# Design review: a nanobody against a fibronectin type-III domain-containing protein

The target, from a Euteleosteomorpha protein: MDPPKEMTVSYATEDSVTISWLRPFAPFDYYKMSCQSARGPVDSVVIDNNVTNYTLSSLHSATEYEINLNAVRGSQESKSITTSVFTGLTSDPLLSFLTPYDPVLPQL

The starting nanobody: EVQLVESGGGVVQPGGSLRLSCVASRIIFSRSIMAWYRQTPGNQRDWLATISQSGQTYYADSVKGRFTVSRDNAKNTVYLQMNSLRPEDTALYYCRDDNYYYWGQGTLVTVSS

The predicted pose of the binder on its target:
Amino acid sequence: MDPPKEMTVSYATEDSVTISWLRPFAPFDYYKMSCQSARGPVDSVVIDNNVTNYTLSSLHSATEYEINLNAVRGSQESKSITTSVFTGLTSDPLLSFLTPYDPVLPQL
Amino acid sequence: EVQLVESGGGVVQPGGSLRLSCVASRIIFSRSIMAWYRQTPGNQRDWLATISQSGQTYYADSVKGRFTVSRDNAKNTVYLQMNSLRPEDTALYYCRDDNYYYWGQGTLVTVSS
């Protein structure tokens, strides 16, 4: 079974992160999302198979988390896809592209 | 490290009931996903049931309607209530956490007349 695709951080606050992704092609029952800081415990959540975004809450501020996401069907689990996120940074697409005065100009 | 300890296994007649318990330590249990598996000699471990952090439950077709998974976050415990037991339910029963993928040592259930 194929994993979820194109996982991105769409928004982050001091204590939460919002993750977006694309649905896998194969049938599955639910997503499993896990997060962990460098020396922290692994937290896991079950996410409904009919959504493609989720907000992790009650995170420690100014902390880097590793986020894993996979699809589950009974005893079968897809491979995980992984991203890193830092709480306390904005993930607003507009703010993420800002330079002091030229957020939309490409670097040569 | 995560530790999982199953209990409640034993010998029961067909049609009987047992309640298995699994006590977890060294995890944030309220944010964990827990599952039950069973194994017969020479076979892979078969998935039976999963309970999410919020208490949503999922069952294998072979046990749906007969087995019920539940959790008590105050006691760091997941349960498997097994009703209408059949001889083919004889197995070693394991709990597993889906955060770290740790296994307990298992508890034996024997269903025989």

The site is a stretch of target strands and loops that pairs the hydrophobic Tyr30, Pro41, Val42, Val45 and Val46 with the charged Lys32, Asp43 and Glu77. All three of the nanobody's binding loops (CDRs) reach it, and numbering is sequential along each chain. Every structure and binding verdict here comes from computation, not experiment. Each variant is built on and compared with the template, meaning the best design so far.

Variant 1. Ile33→Leu, in CDR1, is expected to hurt badly. The isoleucine lies against target Lys32, Ser44, Val45 and Val46, while the leucine version cannot be placed with confidence. Since the two are equally large and similarly hydrophobic, this pocket seems sensitive to where the side chain branches.

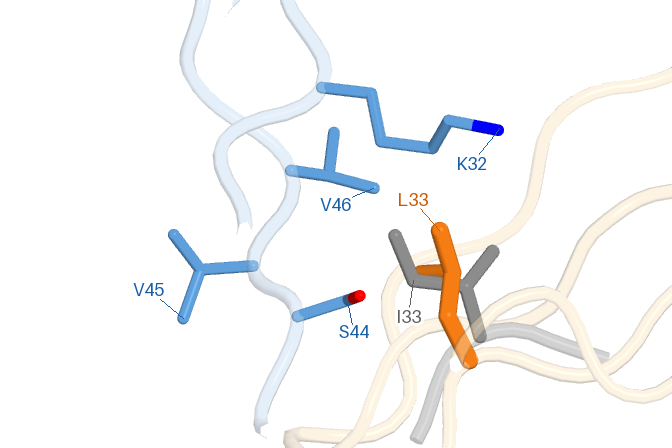
Ile33→Leu beside target Lys32, Ser44, Val45 and Val46, with the old side chain gray, the new one orange and the target's residues blue. In every panel, a dashed line is a polar contact in that particular model; the text follows the consensus of the predictions, so the two can differ.

Variant 2. With Ser52→Met and Gln53→Leu in CDR2, the nanobody is far less likely to bind, by the model. Ser52 touches target Val46, and Gln53 rests on target Val45 while hydrogen-bonding to the Val46 backbone. No reliable pose remains. Methionine adds bulk and leucine removes a polar group, and either could be responsible.

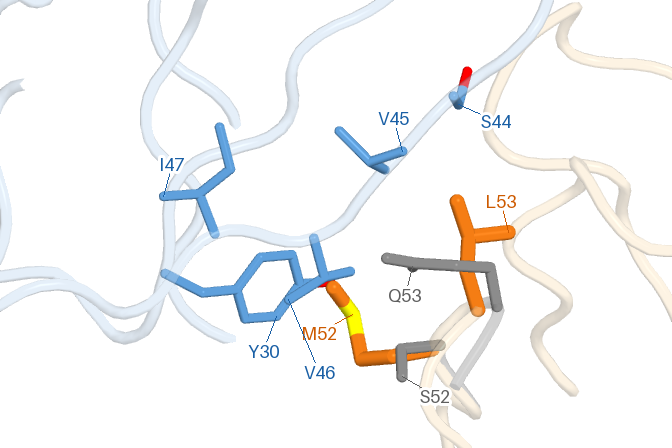
Ser52→Met and Gln53→Leu, overlaid on the template's pose near target Ser44, Val45 and Val46.

Variant 3. Gln53→Glu in CDR2 with Asp98→Ser in CDR3 is expected to hurt considerably. Glutamate cannot donate a hydrogen bond as glutamine does. Asp98 bonds through its backbone to target Lys32 but sits near the like-charged target Glu77. Any relief from removing that charge is hidden, as the pair gives no dependable pose.

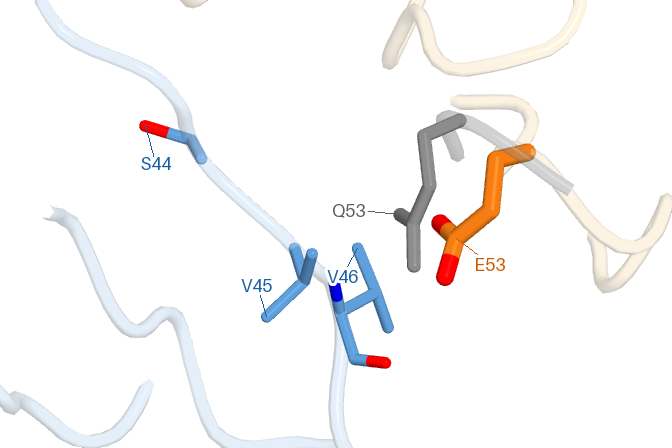
Gln53→Glu beside target Ser44, Val45 and Val46.

Variant 4. Combining Ile33→Leu with Gln53→Gly makes binding much less likely, by the model. Glycine strips away the side chain that meets target Val45, and the placement is again uncertain. Leu33 does comparable damage alone, so this says little about glycine.

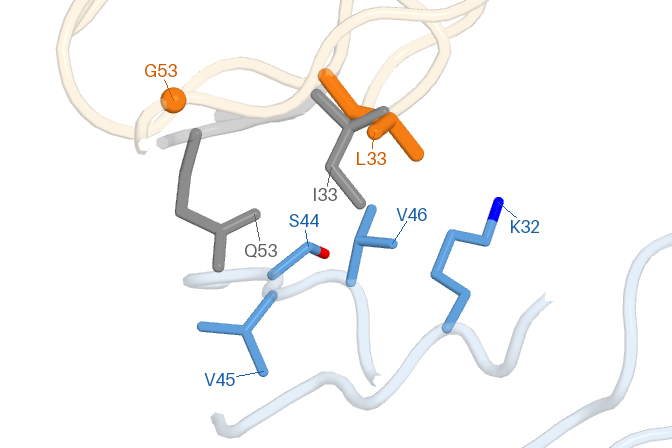
Ile33→Leu and Gln53→Gly near target Lys32, Ser44, Val45 and Val46.

Variant 5. Gln53→Tyr is expected to hurt severely. The model finds no convincing complex, and here position 53 is the only change. A rigid ring probably cannot reproduce the way the slender glutamine lies on target Val45 and reaches the Val46 backbone.

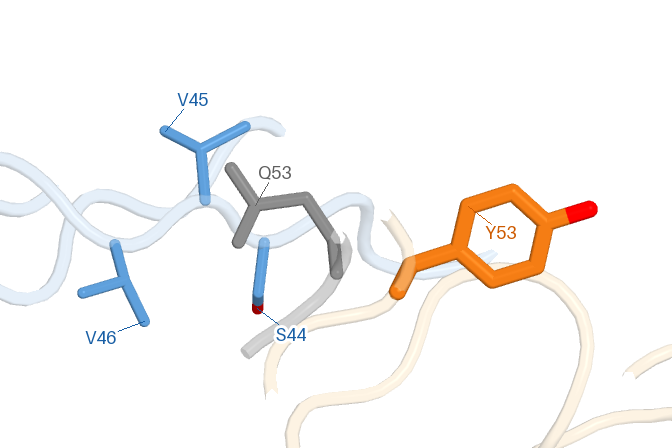
Gln53→Tyr beside target Ser44, Val45 and Val46.

Variant 6. Tyr101→Glu, in CDR3, leaves the design far less likely to bind, by the model. The tyrosine hydrogen-bonds to target Lys32 and Glu77 and leans on the latter, whereas the variant has no trustworthy pose. Glutamate might suit the lysine, but it loses the ring and brings another negative charge toward Glu77.

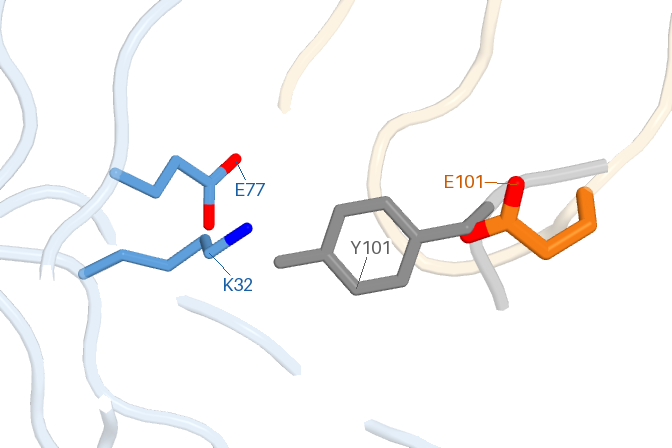
Tyr101→Glu with target Lys32 and Glu77.

Variant 7. Together, Asp98→Ile and Tyr101→His are expected to hurt a great deal. Both CDR3 positions face target Lys32 and Glu77, and the pose becomes unreliable. Histidine keeps a ring but lacks tyrosine's reach, and isoleucine puts a hydrophobic group among charges; their effects cannot be separated.

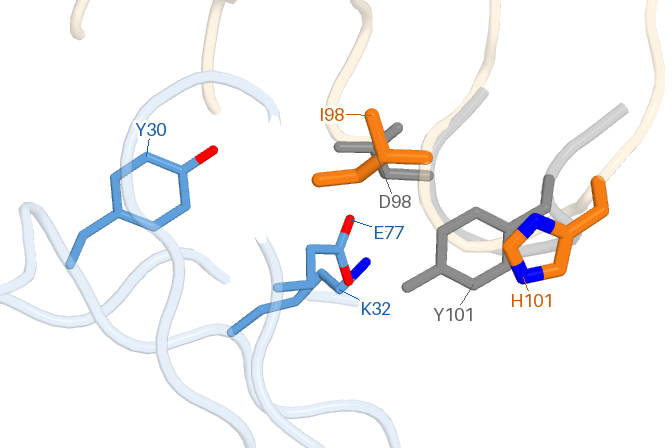
Asp98→Ile and Tyr101→His, overlaid on the template's pose near target Tyr30, Lys32 and Glu77.

Variant 8. Tyr100→Asn, in CDR3, is expected to hurt. Tyrosine covers target Pro41 and Val42 and bonds to the Val42 backbone, but asparagine holds no lasting contact. Binder Arg31 also stops packing against target Asp43, Gln53 loses its backbone bond, and Arg96 loses its salt bridge to target Glu77. The ring may therefore steady the wider interface.

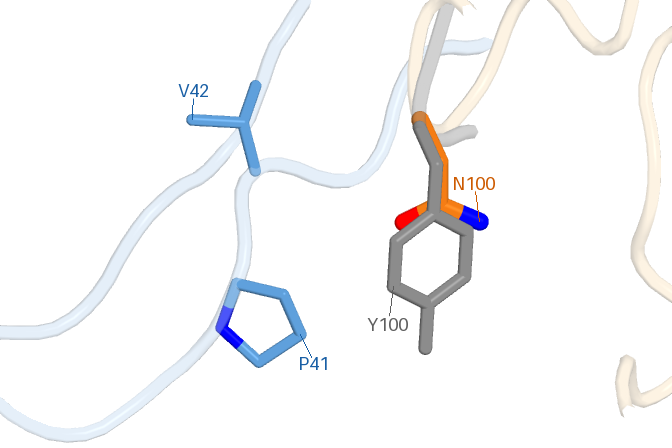
Tyr100→Asn near target Pro41 and Val42, with the template overlaid on the variant's pose.

Variant 9. The model rates Gln53→Asn plus Tyr101→Lys as much less likely to bind. Asparagine keeps the amide but is one carbon shorter, perhaps too short for the target Val46 backbone. Lysine could pair with target Glu77 but repel target Lys32. With no credible pose, neither explanation can be checked.

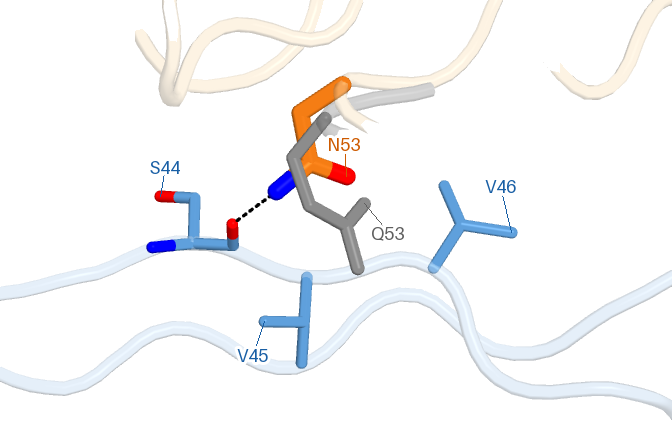
Gln53→Asn beside target Ser44, Val45 and Val46.

Variant 10. Ile28→Asp in CDR1, paired with Tyr101→Lys, is expected to hurt heavily. Aspartate replaces a hydrophobic contact on target Pro41 with a charge, and the tyrosine linking target Lys32 and Glu77 is gone. The complex is again poorly defined, possibly because of Lys101, which it shares with variant 9.

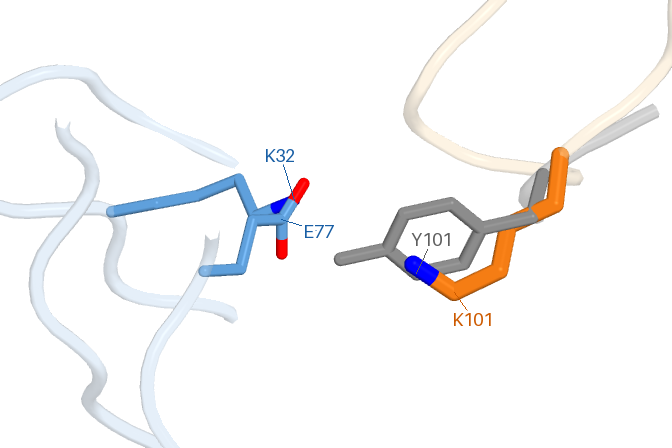
Tyr101→Lys with target Lys32 and Glu77.

Variant 11. Ile28→Thr in CDR1 and Tyr58→Phe in CDR2 are together expected to help. Threonine only grazes target Pro41, while phenylalanine keeps the ring's contacts with target Tyr30 and Val46, suggesting that the hydroxyl is dispensable. The contacts do not explain the gain or assign it to either mutation. Both enter the template.

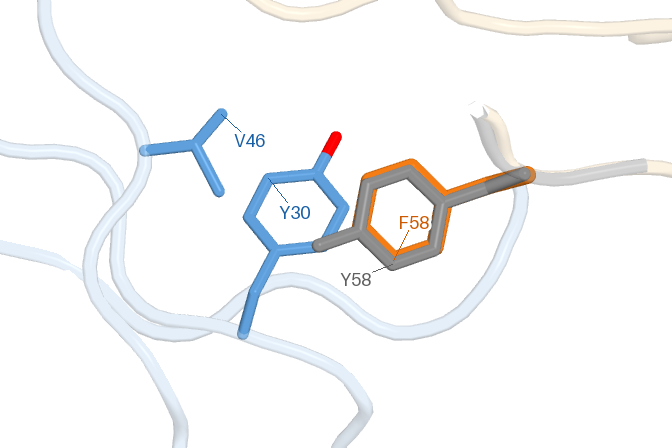
Tyr58→Phe beside target Tyr30 and Val46.

Variant 12. After Asn99→Asp in CDR3, binding is far less likely, by the model. Asparagine hydrogen-bonds to the target Val42 backbone and to target Ser44, and the aspartate version finds no secure placement. The shape hardly changes, so the likely causes are the lost donor and a new negative charge near target Asp43.

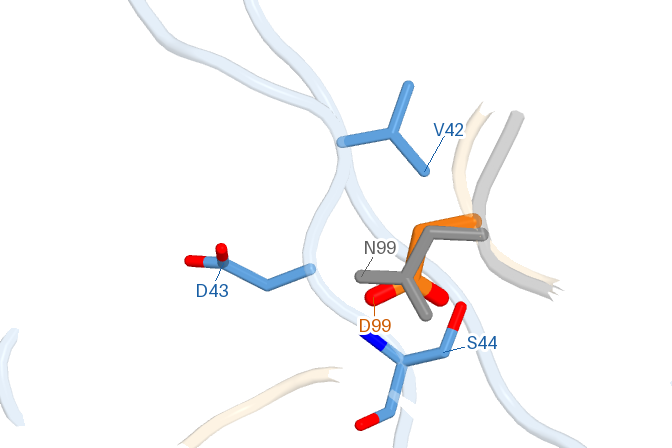
Asn99→Asp, overlaid on the template's pose near target Val42, Asp43 and Ser44.

Variant 13. Thr50→Arg with Phe58→Asn, both in CDR2, is expected to hurt greatly. Thr50 just brushes target Tyr30, and Phe58 lies on target Tyr30 and Val46. The variant cannot be positioned reliably. A long, charged arginine may crowd this hydrophobic patch, or asparagine may leave it uncovered.

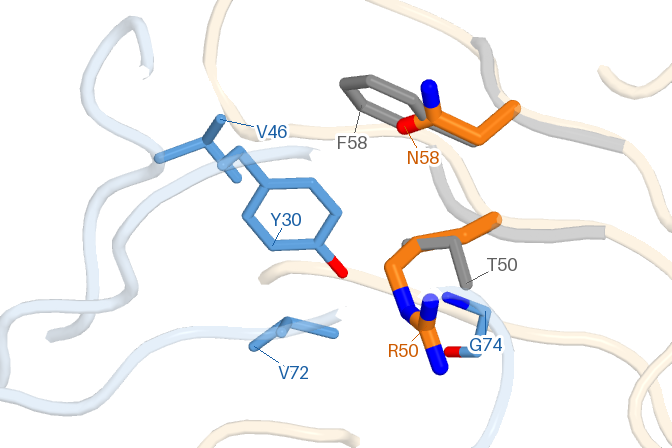
Thr50→Arg and Phe58→Asn, overlaid on the template's pose near target Tyr30, Val46, Val72 and Gly74.

Variant 14. Tyr101→Glu, now on the Thr28/Phe58 template, is expected to hurt, though less than in variant 6. Glutamate makes no stable target contact. Binder Arg26 and Asp98 gain salt bridges to target Asp43 and Lys32 respectively, and Asn99 bonds to Asp43. However, binder Arg31 loses its salt bridge to Asp43 and its backbone bond to target Ser44, and Ile33 leaves Lys32. The new pairings apparently do not make up for the losses.

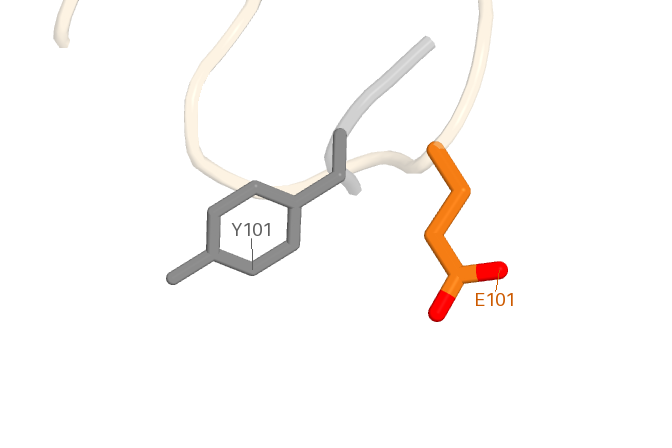
Tyr101→Glu, with the template overlaid on the variant's pose and no target residue close enough to draw.

Variant 15. With Ser52→Gly in CDR2, the design is far more likely to bind, by the model. Glycine has little contact with target Val46, but binder Gln56 now settles against that valine. Removing the side chain may give the loop the room or flexibility to fit more closely. Gly52 is carried forward.

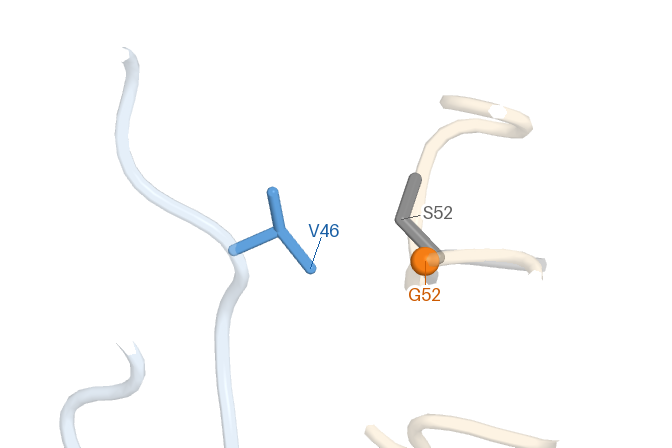
Ser52→Gly beside target Val46.

Variant 16. Thr57→Ala, also in CDR2, is expected to help. Neither residue keeps a contact with the target, so the interface offers no explanation, although an effect on loop shape is possible. Ala57 joins the template.

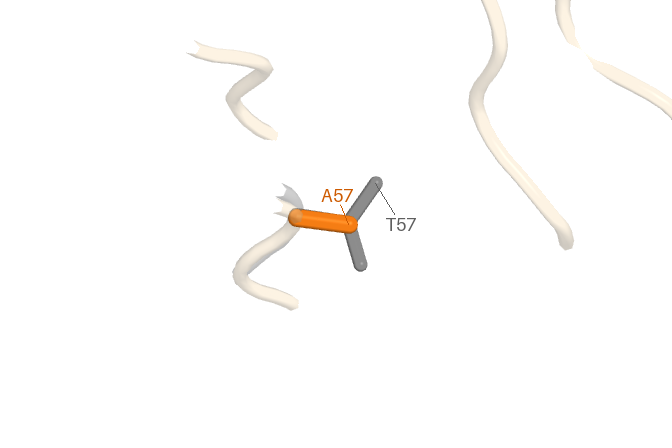
Thr57→Ala, with no target residue close enough to draw.

Variant 17. Reverting Thr28→Ile and Gly52→Ser is expected to hurt substantially. In the current template Thr28 hydrogen-bonds to target Asp43, and isoleucine trades that bond for contact with target Pro41. Ser52 returns to target Val46, which binder Gln56 leaves. Binder Phe58 also loses target Asp29, and Arg31 loses a bond to the target Ser57 backbone. This agrees with variant 15, but position 28's share is unresolved.

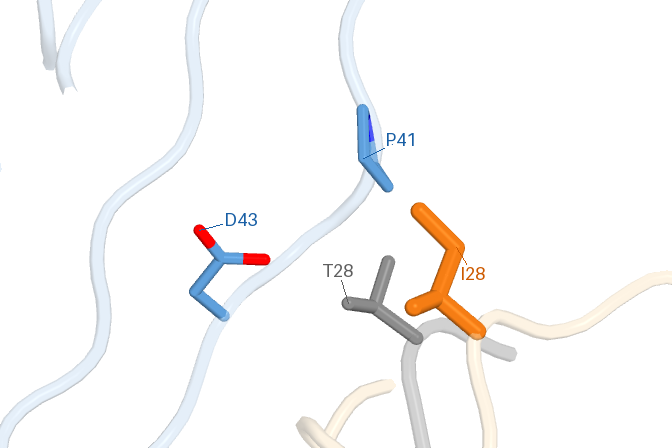
Thr28→Ile near target Pro41 and Asp43.

Variant 18. Phe58→Leu in CDR2 with Tyr101→Arg in CDR3 is much less likely to bind, by the model. The nanobody shifts: Leu58 keeps target Tyr30 and Val46 but exchanges Asp29 for Ile47 and Asp48, and Arg101 finds no lasting partner. Binder Arg31 loses its packing on target Asp43 and its bonds to the target Ser44 and Ser57 backbones. Either missing ring could underlie the shift.

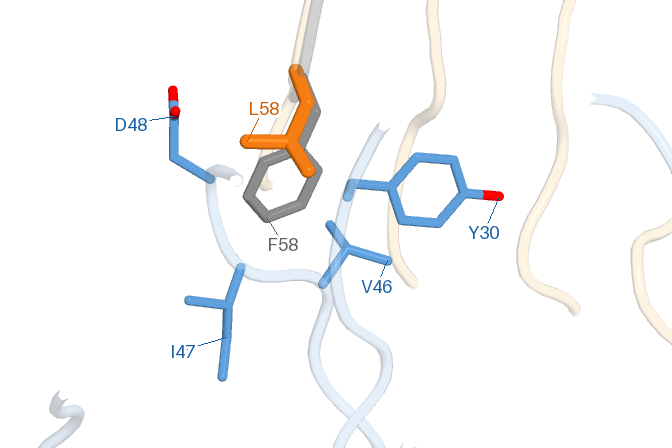
Phe58→Leu near target Tyr30, Val46, Ile47 and Asp48, with the template overlaid on the variant's pose.

The best design overall is variant 16, carrying Ile28→Thr, Ser52→Gly, Thr57→Ala and Tyr58→Phe. By the model, it is far more likely to bind than the starting nanobody, and its interface is predicted with confidence.

Final sequence: EVQLVESGGGVVQPGGSLRLSCVASRITFSRSIMAWYRQTPGNQRDWLATIGQSGQAFYADSVKGRFTVSRDNAKNTVYLQMNSLRPEDTALYYCRDDNYYYWGQGTLVTVSS

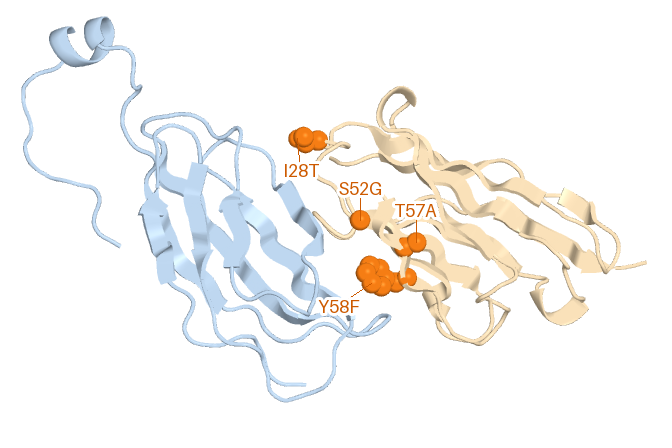
The final complex, with the target pale blue, the binder pale orange and the side chains that differ from the start as orange spheres.

For this target, the predictions favor a close fit along Val42 to Val46, combining hydrophobic contact with backbone hydrogen bonds. On the binder, that means the β-branched Ile33, neutral amides at Gln53 and Asn99, and the aromatic Tyr100. Tyr101 spans target Lys32 and Glu77, and every variant replacing it fares worse. Arg31, which pairs with target Asp43, and framework Trp47, on target Gly74 and Ser75, also contribute contacts but are untested.

The predicted gains come from smaller side chains, chiefly glycine at binder position 52 and then alanine at 57. Thr28 near target Asp43 and Phe58 over target Tyr30 and Val46 are supported as a pair. The predictions argue against leucine at 33, a bulky ring at 53, acids at 99 or 101, and removing the ring at 100.